Minibinder mutations at a strand edge of a DUF317 domain-containing protein

The surface covered by the binder was the exposed edge of a β-sheet in a DUF317 domain-containing protein, together with one face of that sheet and parts of the nearby loops and helix. The binder, a 76-residue miniprotein, paired its second strand with the edge and laid its second helix across the face. All structures and changes in binding described here came from computation, and none was checked by experiment.

Target sequence: MTEHDRAGRQARPPTDPRNSWATWTTQSIISGPGGVTTAEIGPISGDLTVHTTWVDGEARLTVQYTGALDWYTVSGSPVPAPDETTARAIHQAMVNGVKTGRGASAPAPPADA

Starting binder sequence: SSEDDAEIIVKVEEKPGGEKELTFVFRTDLKDAEKFKKGREKFREKMEEKAKDFPQIVEEPMRELDDLLKRLEESQ

Folding the sequences together gives this model.
Amino acid sequence: MTEHDRAGRQARPPTDPRNSWATWTTQSIISGPGGVTTAEIGPISGDLTVHTTWVDGEARLTVQYTGALDWYTVSGSPVPAPDETTARAIHQAMVNGVKTGRGASAPAPPADA
Amino acid sequence: SSEDDAEIIVKVEEKPGGEKELTFVFRTDLKDAEKFKKGREKFREKMEEKAKDFPQIVEEPMRELDDLLKRLEESQ
């Protein structure tokens, strides 16, 4: 077994999300037709920015018209995410969902969620 | 046991479709509240440098970091 450290030494990723935190923001995504479904105002489309915060074992997804002040909750958020890798995958899936459009909602957690 | 166990990532990437991706990651297995607090201060400084174009994005992550510090102190 190779060490779990990043540089060839064992590094355990945090297993308790209470000690770790991450965000990803992808700005200026051009949505597909039908855009993204939000809890507050229904579908939005156009030039959108997605923000995901991973904390407390959840990925919390919000979306705005790029440059606006208001953020809307992506329908289906929050999504369970036991670790950062899962939350990162959820963010990427949400970005891809925005590009597809068709009223995209928060992605399901990956297979072992 | 040491500061070397905490990792801070702050980066901005331009993606092929023209979108920009901002990444803020604070990884730690630290149980030492003083080291976590120092890491948070450093992370805050890096975030503020990026936040000139993304002010709403910085406020929420900083609030969540404060909450994590508080929980670390309480879960002793």

In the starting model, binder K20, L22, F24 and F26 formed backbone hydrogen bonds with target Q27, T25, T23 and W21, respectively. Several binder helix residues gathered around target W21, and salt bridges lay around the margins. Each variant was built on the current lead, the best design up to that point, and compared with it. Mutations always refer to the binder.

The first variant carried T28V, in the loop after the binder's second strand, where the threonine rested against target N19. The mutation was predicted to be neutral, and the starting design remained the lead. Valine only grazed target N19 and S20. It resembles threonine in shape but has no hydroxyl, which suggested that the hydroxyl contributed little.

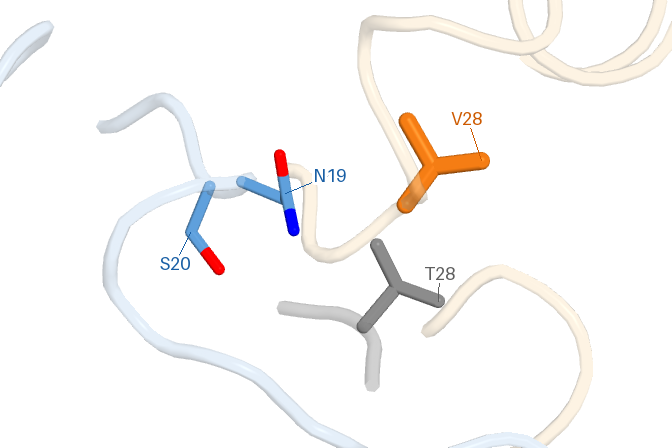
T28V beside target N19 and S20, with the old side chain in gray, the new one in orange and target residues in blue. Here and below, any dashes link polar atoms that lie close in one sampled model; the text goes by what most predictions agree on, which may be fewer bonds.

K20A and E60R were tested together. Binder K20 paired through its backbone with target Q27, while E60, on the second helix, hardly reached target H51. This variant was predicted to bind better and became the current lead. A20 kept the strand pairing, and R60 lay against target H51 and W71 and hydrogen-bonded to target T62. Binder E64 also gained a hydrogen bond to target W21. A longer side chain reaching the aromatic rings was a plausible explanation, although the two mutations were not separated.

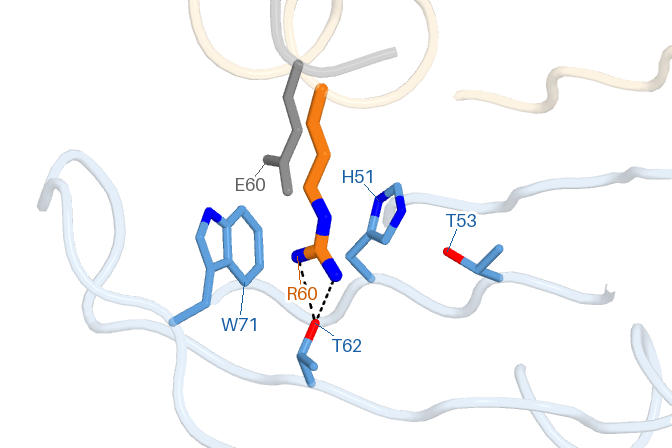
E60R with target H51, T53, T62 and W71, the old binder overlaid on the new pose.

Another variant combined S1T, at a terminus with no persistent target contact, with P61I, in the second helix, where proline touched target W21, T23 and H51. The predicted effect was neutral, and neither mutation was kept. T1 stayed clear of the target, while I61 retained target W21 and H51 but lost T23. Modest packing gains elsewhere may have offset this and the loss of the hydrogen bond from binder E64 to target W21.

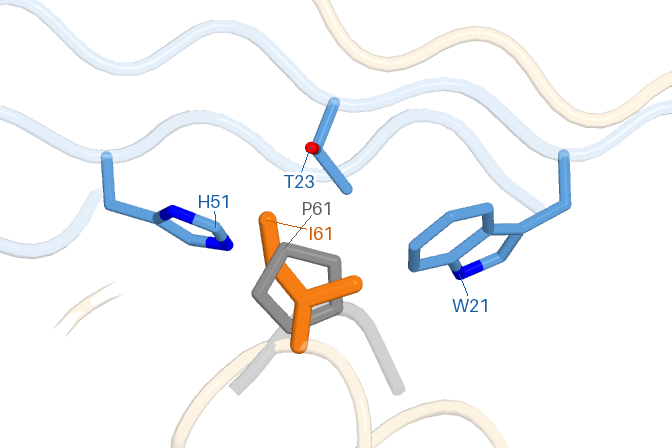
P61I next to target W21, T23 and H51.

F54V and Q56K altered the loop before the second helix and the start of that helix. The original residues made only glancing contact with target Q27 and G67, respectively. The pair was predicted to be deleterious and was dropped. V54 packed against target Q27, K56 remained at the fringe of target G67, and binder E64 lost its hydrogen bond to target W21. Since the preceding variant had lost that bond without penalty, the contacts offered no clear explanation.

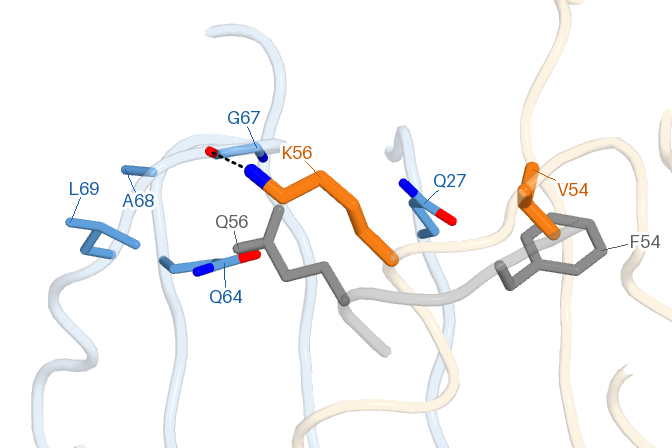
F54V and Q56K near target Q27, Q64, G67, A68 and L69.

E64N shortened and neutralized a glutamate on the second helix that hydrogen-bonded to target W21, H51 and T53. The mutation was predicted to destabilize the complex severely and was discarded. Asparagine kept only the bond to target H51, the binder shifted, and its F43 and P61 came away from target W21. The glutamate's reach and its ability to accept several hydrogen bonds probably held the helix in place on the sheet.

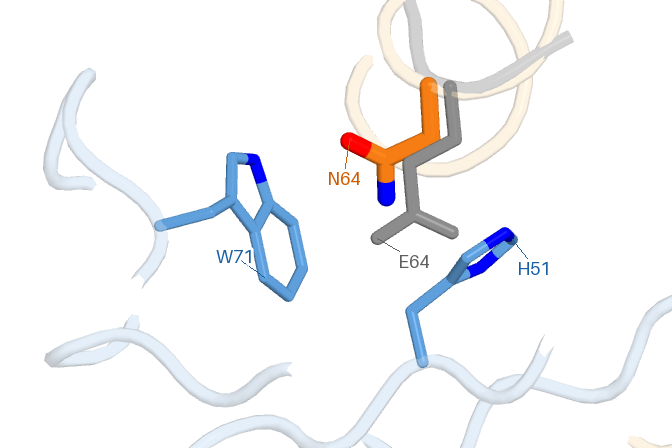
E64N with target H51 and W71, the old binder overlaid on the new pose.

F26L and L30F came next. Binder F26, at the end of the second strand, paired with and packed against target W21, and L30, in the following loop, touched target N19. The variant scored above the current lead and replaced it. L26 preserved both kinds of contact, while F30 spread across target R18, N19, S20 and W21 and made a backbone hydrogen bond to N19. Broader coverage of this target loop may have helped, but the gain could equally have come from position 26.

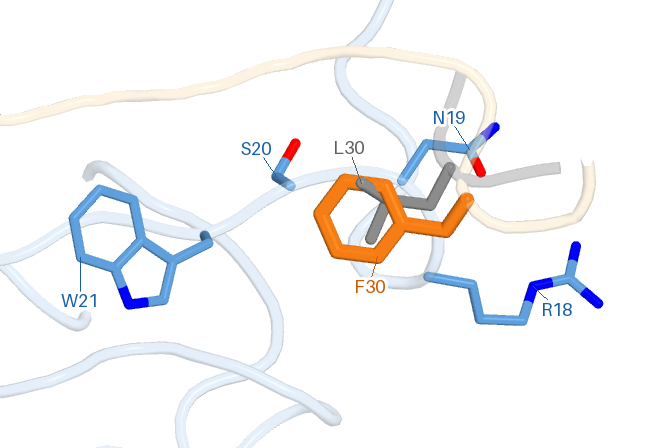
L30F against target R18, N19, S20 and W21.

E21D shortened an acidic side chain on the binder's second strand that, in the current lead, hydrogen-bonded to target Q92. It was predicted to be neutral and was not adopted. Aspartate instead formed a hydrogen bond to target T26 and a salt bridge with target R88. With several polar partners in reach, one arrangement apparently served as well as another.

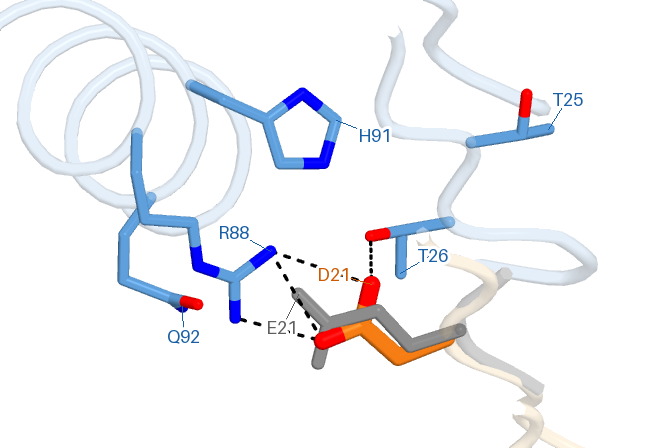
E21D among target T25, T26, R88, H91 and Q92.

F43L replaced a phenylalanine on the binder's first helix that packed against target W21. The predicted effect was positive, and the mutation was carried forward in a new lead. Leucine still touched the tryptophan, while binder L26 no longer packed on it. No added contact accounted for the gain. A smaller, more flexible hydrophobic side chain may simply have fitted better in the crowded space around the ring.

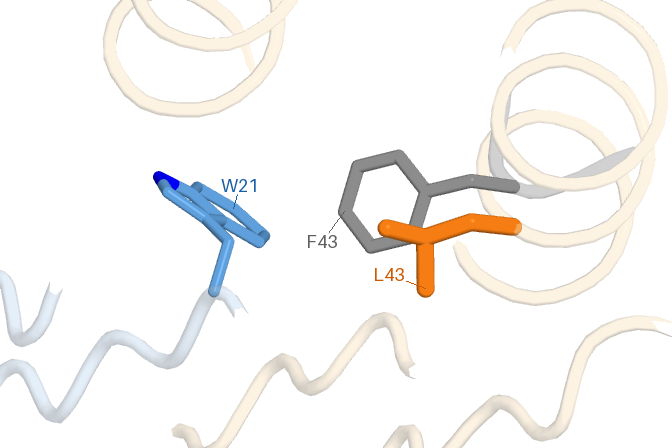
F43L beside target W21.

E19Q and R60Y removed two charges. Binder E19, on the second strand, formed a salt bridge with target K99, and R60 packed on target H51, T62 and W71 while hydrogen-bonding to T62. The variant scored level with the current lead, which was retained. Q19 only skimmed target K99 and the end of the edge strand, and Y60 kept target H51 and W71 but lost T62. Neither charge seemed essential, although a new salt bridge from binder E21 to target R88 may have compensated.

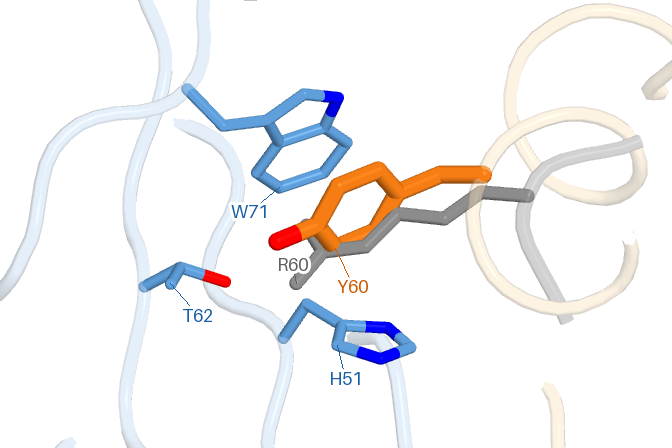
R60Y with target H51, T62 and W71.

R60F, made alone, replaced the same arginine, with its packing on target H51 and W71 and its hydrogen bond to target T62. This was predicted to be neutral, leaving the lead unchanged. Phenylalanine covered both rings without the hydrogen bond, and binder E21 again paired with target R88. Packing on the aromatic patch appeared to matter more at this position than positive charge.

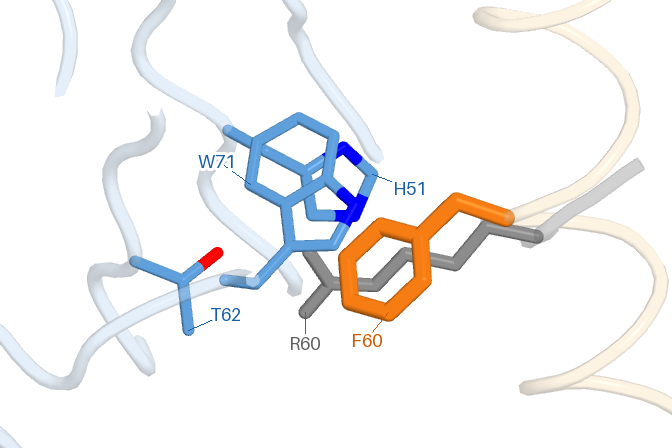
R60F with target H51, T62 and W71.

A20V and E64V introduced valines at a strand position paired with target Q27 and at the glutamate bonded to target W21, H51 and T53. The variant was predicted to bind far worse and was rejected. V20 kept the backbone pairing. V64 packed on target W21 and T53 but could form no side-chain hydrogen bonds, and binder F30, L43 and I57 each lost a contact. Given the E64N result, the missing glutamate was the likelier cause, though A20V may have contributed.

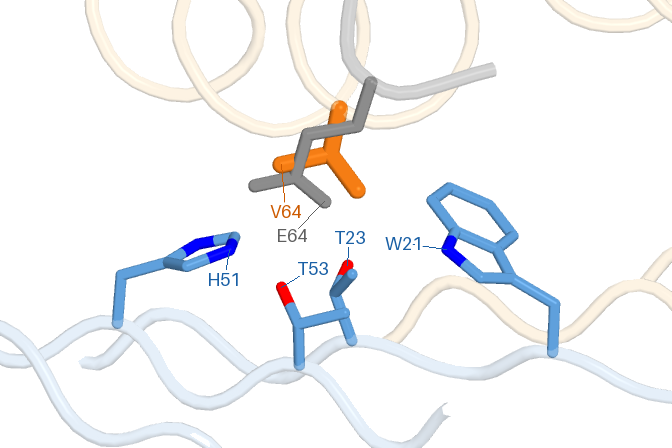
E64V facing target W21, T23, H51 and T53.

V25I and P61N changed a strand residue resting on target A22 and the helix proline touching target W21 and H51. Together they were predicted to be beneficial, and both entered the current lead. I25 stayed on target A22, while N61 kept target W21 and added a hydrogen bond to target T23. Nearby, binder Q56 bonded to the backbone of target A68, and binder I57 moved from target Q27 onto W71. The new polar contact and a helix freed of proline may have improved the fit, but neither mutation was tested alone.

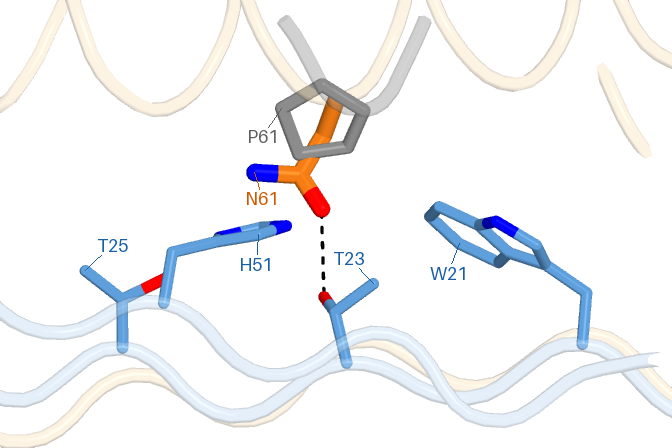
P61N with target W21, T23, T25 and H51.

E7Y was paired with R60M. Binder E7, on the first strand, had no lasting target contact, while R60 still lay on target H51 and W71 and bonded to T62. The predicted effect was neutral, so the lead stood. Y7 remained away from the interface, and M60 packed on both rings. A long side chain thus seemed adequate there even without a charge or a ring of its own.

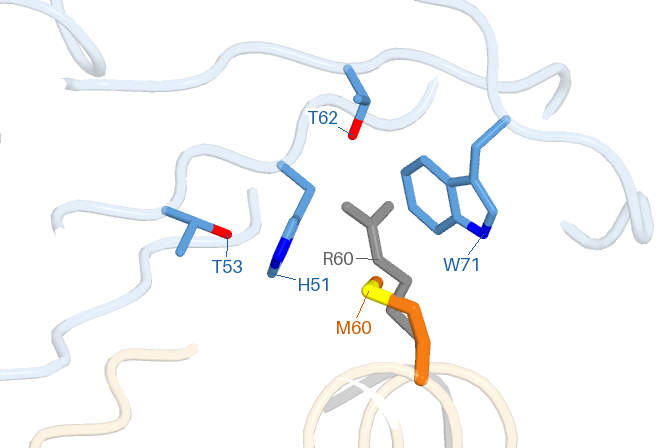
R60M with target H51, T53, T62 and W71.

E21T and L26P both lay in the binder's second strand. E21 by then only brushed target T25, T26, R88 and Q92, whereas L26 paired through its backbone with target W21. The variant scored below the current lead and was set aside. T21 hydrogen-bonded to target T26. P26 packed on target W21 but lost the pairing, and the backbone bonds from binder T28 and F30 to target N19 also disappeared. Proline has no amide hydrogen to donate and probably unzipped this end of the strand, although its effect was not isolated.

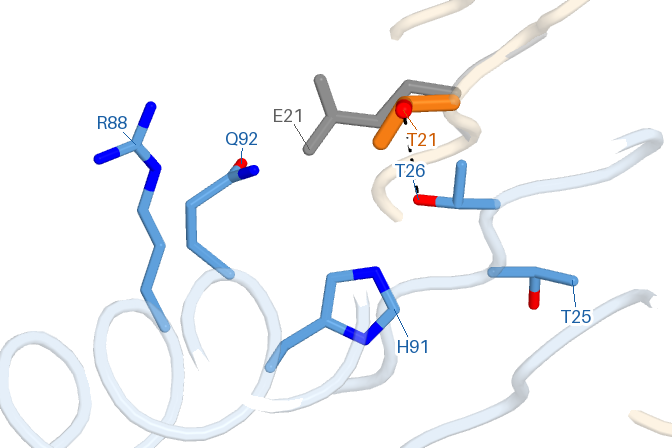
E21T among target T25, T26, R88, H91 and Q92.

L22A and E64K trimmed a strand residue paired with target T25 and reversed the charge of the glutamate bonded to target W21, H51 and T53. The predicted effect was negative, and neither was retained. A22 kept its backbone pairing, but K64 made only faint contact with the glutamate's former partners. Lysine cannot accept hydrogen bonds as a carboxylate does, which likely explained the loss, though the smaller side chain at position 22 could have shared in it.

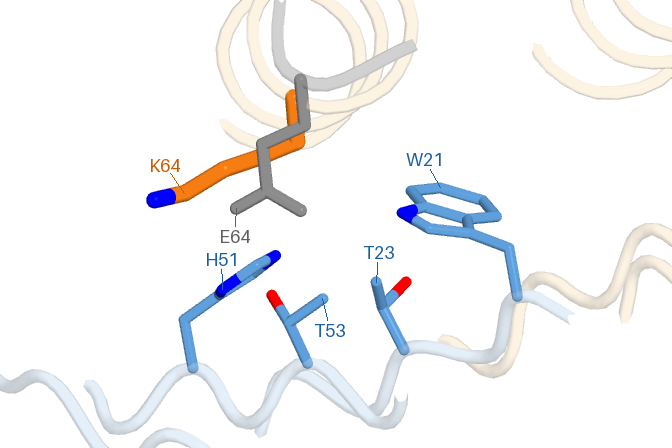
E64K facing target W21, T23, H51 and T53.

L22F and R60K enlarged the residue paired with target T25 and replaced the arginine that contacted target H51, W71 and T62. The combination was predicted to be neutral and did not displace the lead. F22 added packing on target T25, while K60 stayed on the two rings but lost the bond to target T62. Both positions appeared tolerant, unless small gains and losses had cancelled.

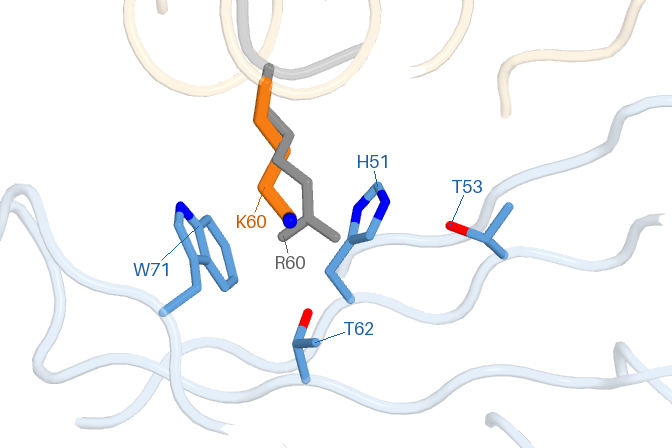
R60K with target H51, T53, T62 and W71.

T28V was revisited together with F30M. Binder T28 now made a backbone hydrogen bond with target N19, and F30 covered target R18 through W21 and also bonded to N19. The variant scored about the same as the current lead and was not kept. V28 preserved its backbone bond, but M30 touched only target N19. The phenylalanine's broad coverage therefore seemed dispensable, which cautioned against crediting it alone for the earlier gain.

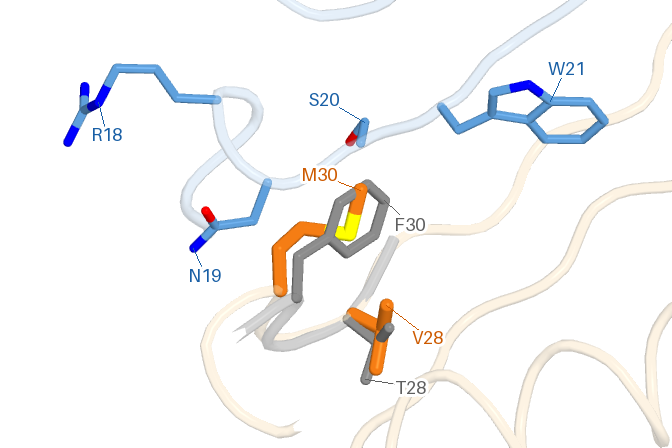
F30M and T28V beside target R18, N19, S20 and W21.

The best design overall was the lead established by V25I and P61N, which also carried K20A, F26L, L30F, F43L and E60R. It was predicted to bind far better than the starting design, and its interface was modelled with confidence.

Final binder sequence: SSEDDAEIIVKVEEKPGGEAELTFILRTDFKDAEKFKKGREKLREKMEEKAKDFPQIVERNMRELDDLLKRLEESQ

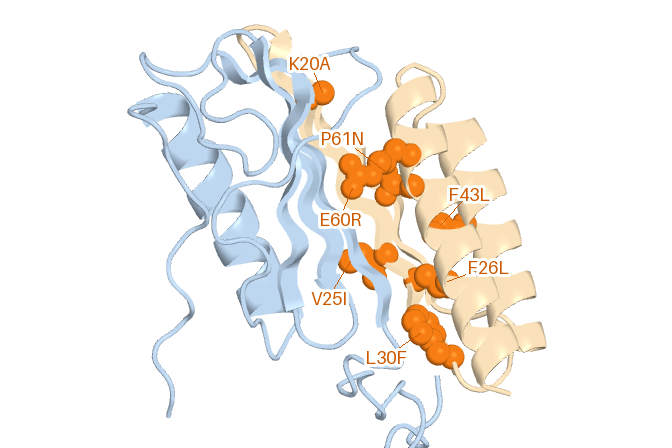
The whole final complex, with the target in pale blue, the binder in pale orange and side chains that differ from the start as orange spheres.

Overall, the predictions favored a binder with unbroken backbone pairing from positions 20, 22, 24 and 26 to the target's edge strand, continuing to target N19. Target W21 was the center of the packing, surrounded by hydrophobic binder residues including F24, F30, L43, L65 and L68, with leucine preferred to phenylalanine at position 43. The clearest side-chain preference was glutamate at binder position 64, hydrogen-bonded to target H51 and T53 and, less critically, W21.

Binder position 60 accepted long or aromatic side chains that lay on target H51 and W71, whether charged or not. Asparagine at position 61, bonded to target T23, was favored in combination with isoleucine at 25, while the peripheral acids at 19 and 21 appeared adjustable. The changes to avoid, on these predictions, were a shorter, hydrophobic or positive residue at position 64, proline in the paired strand, and the combination of F54V and Q56K.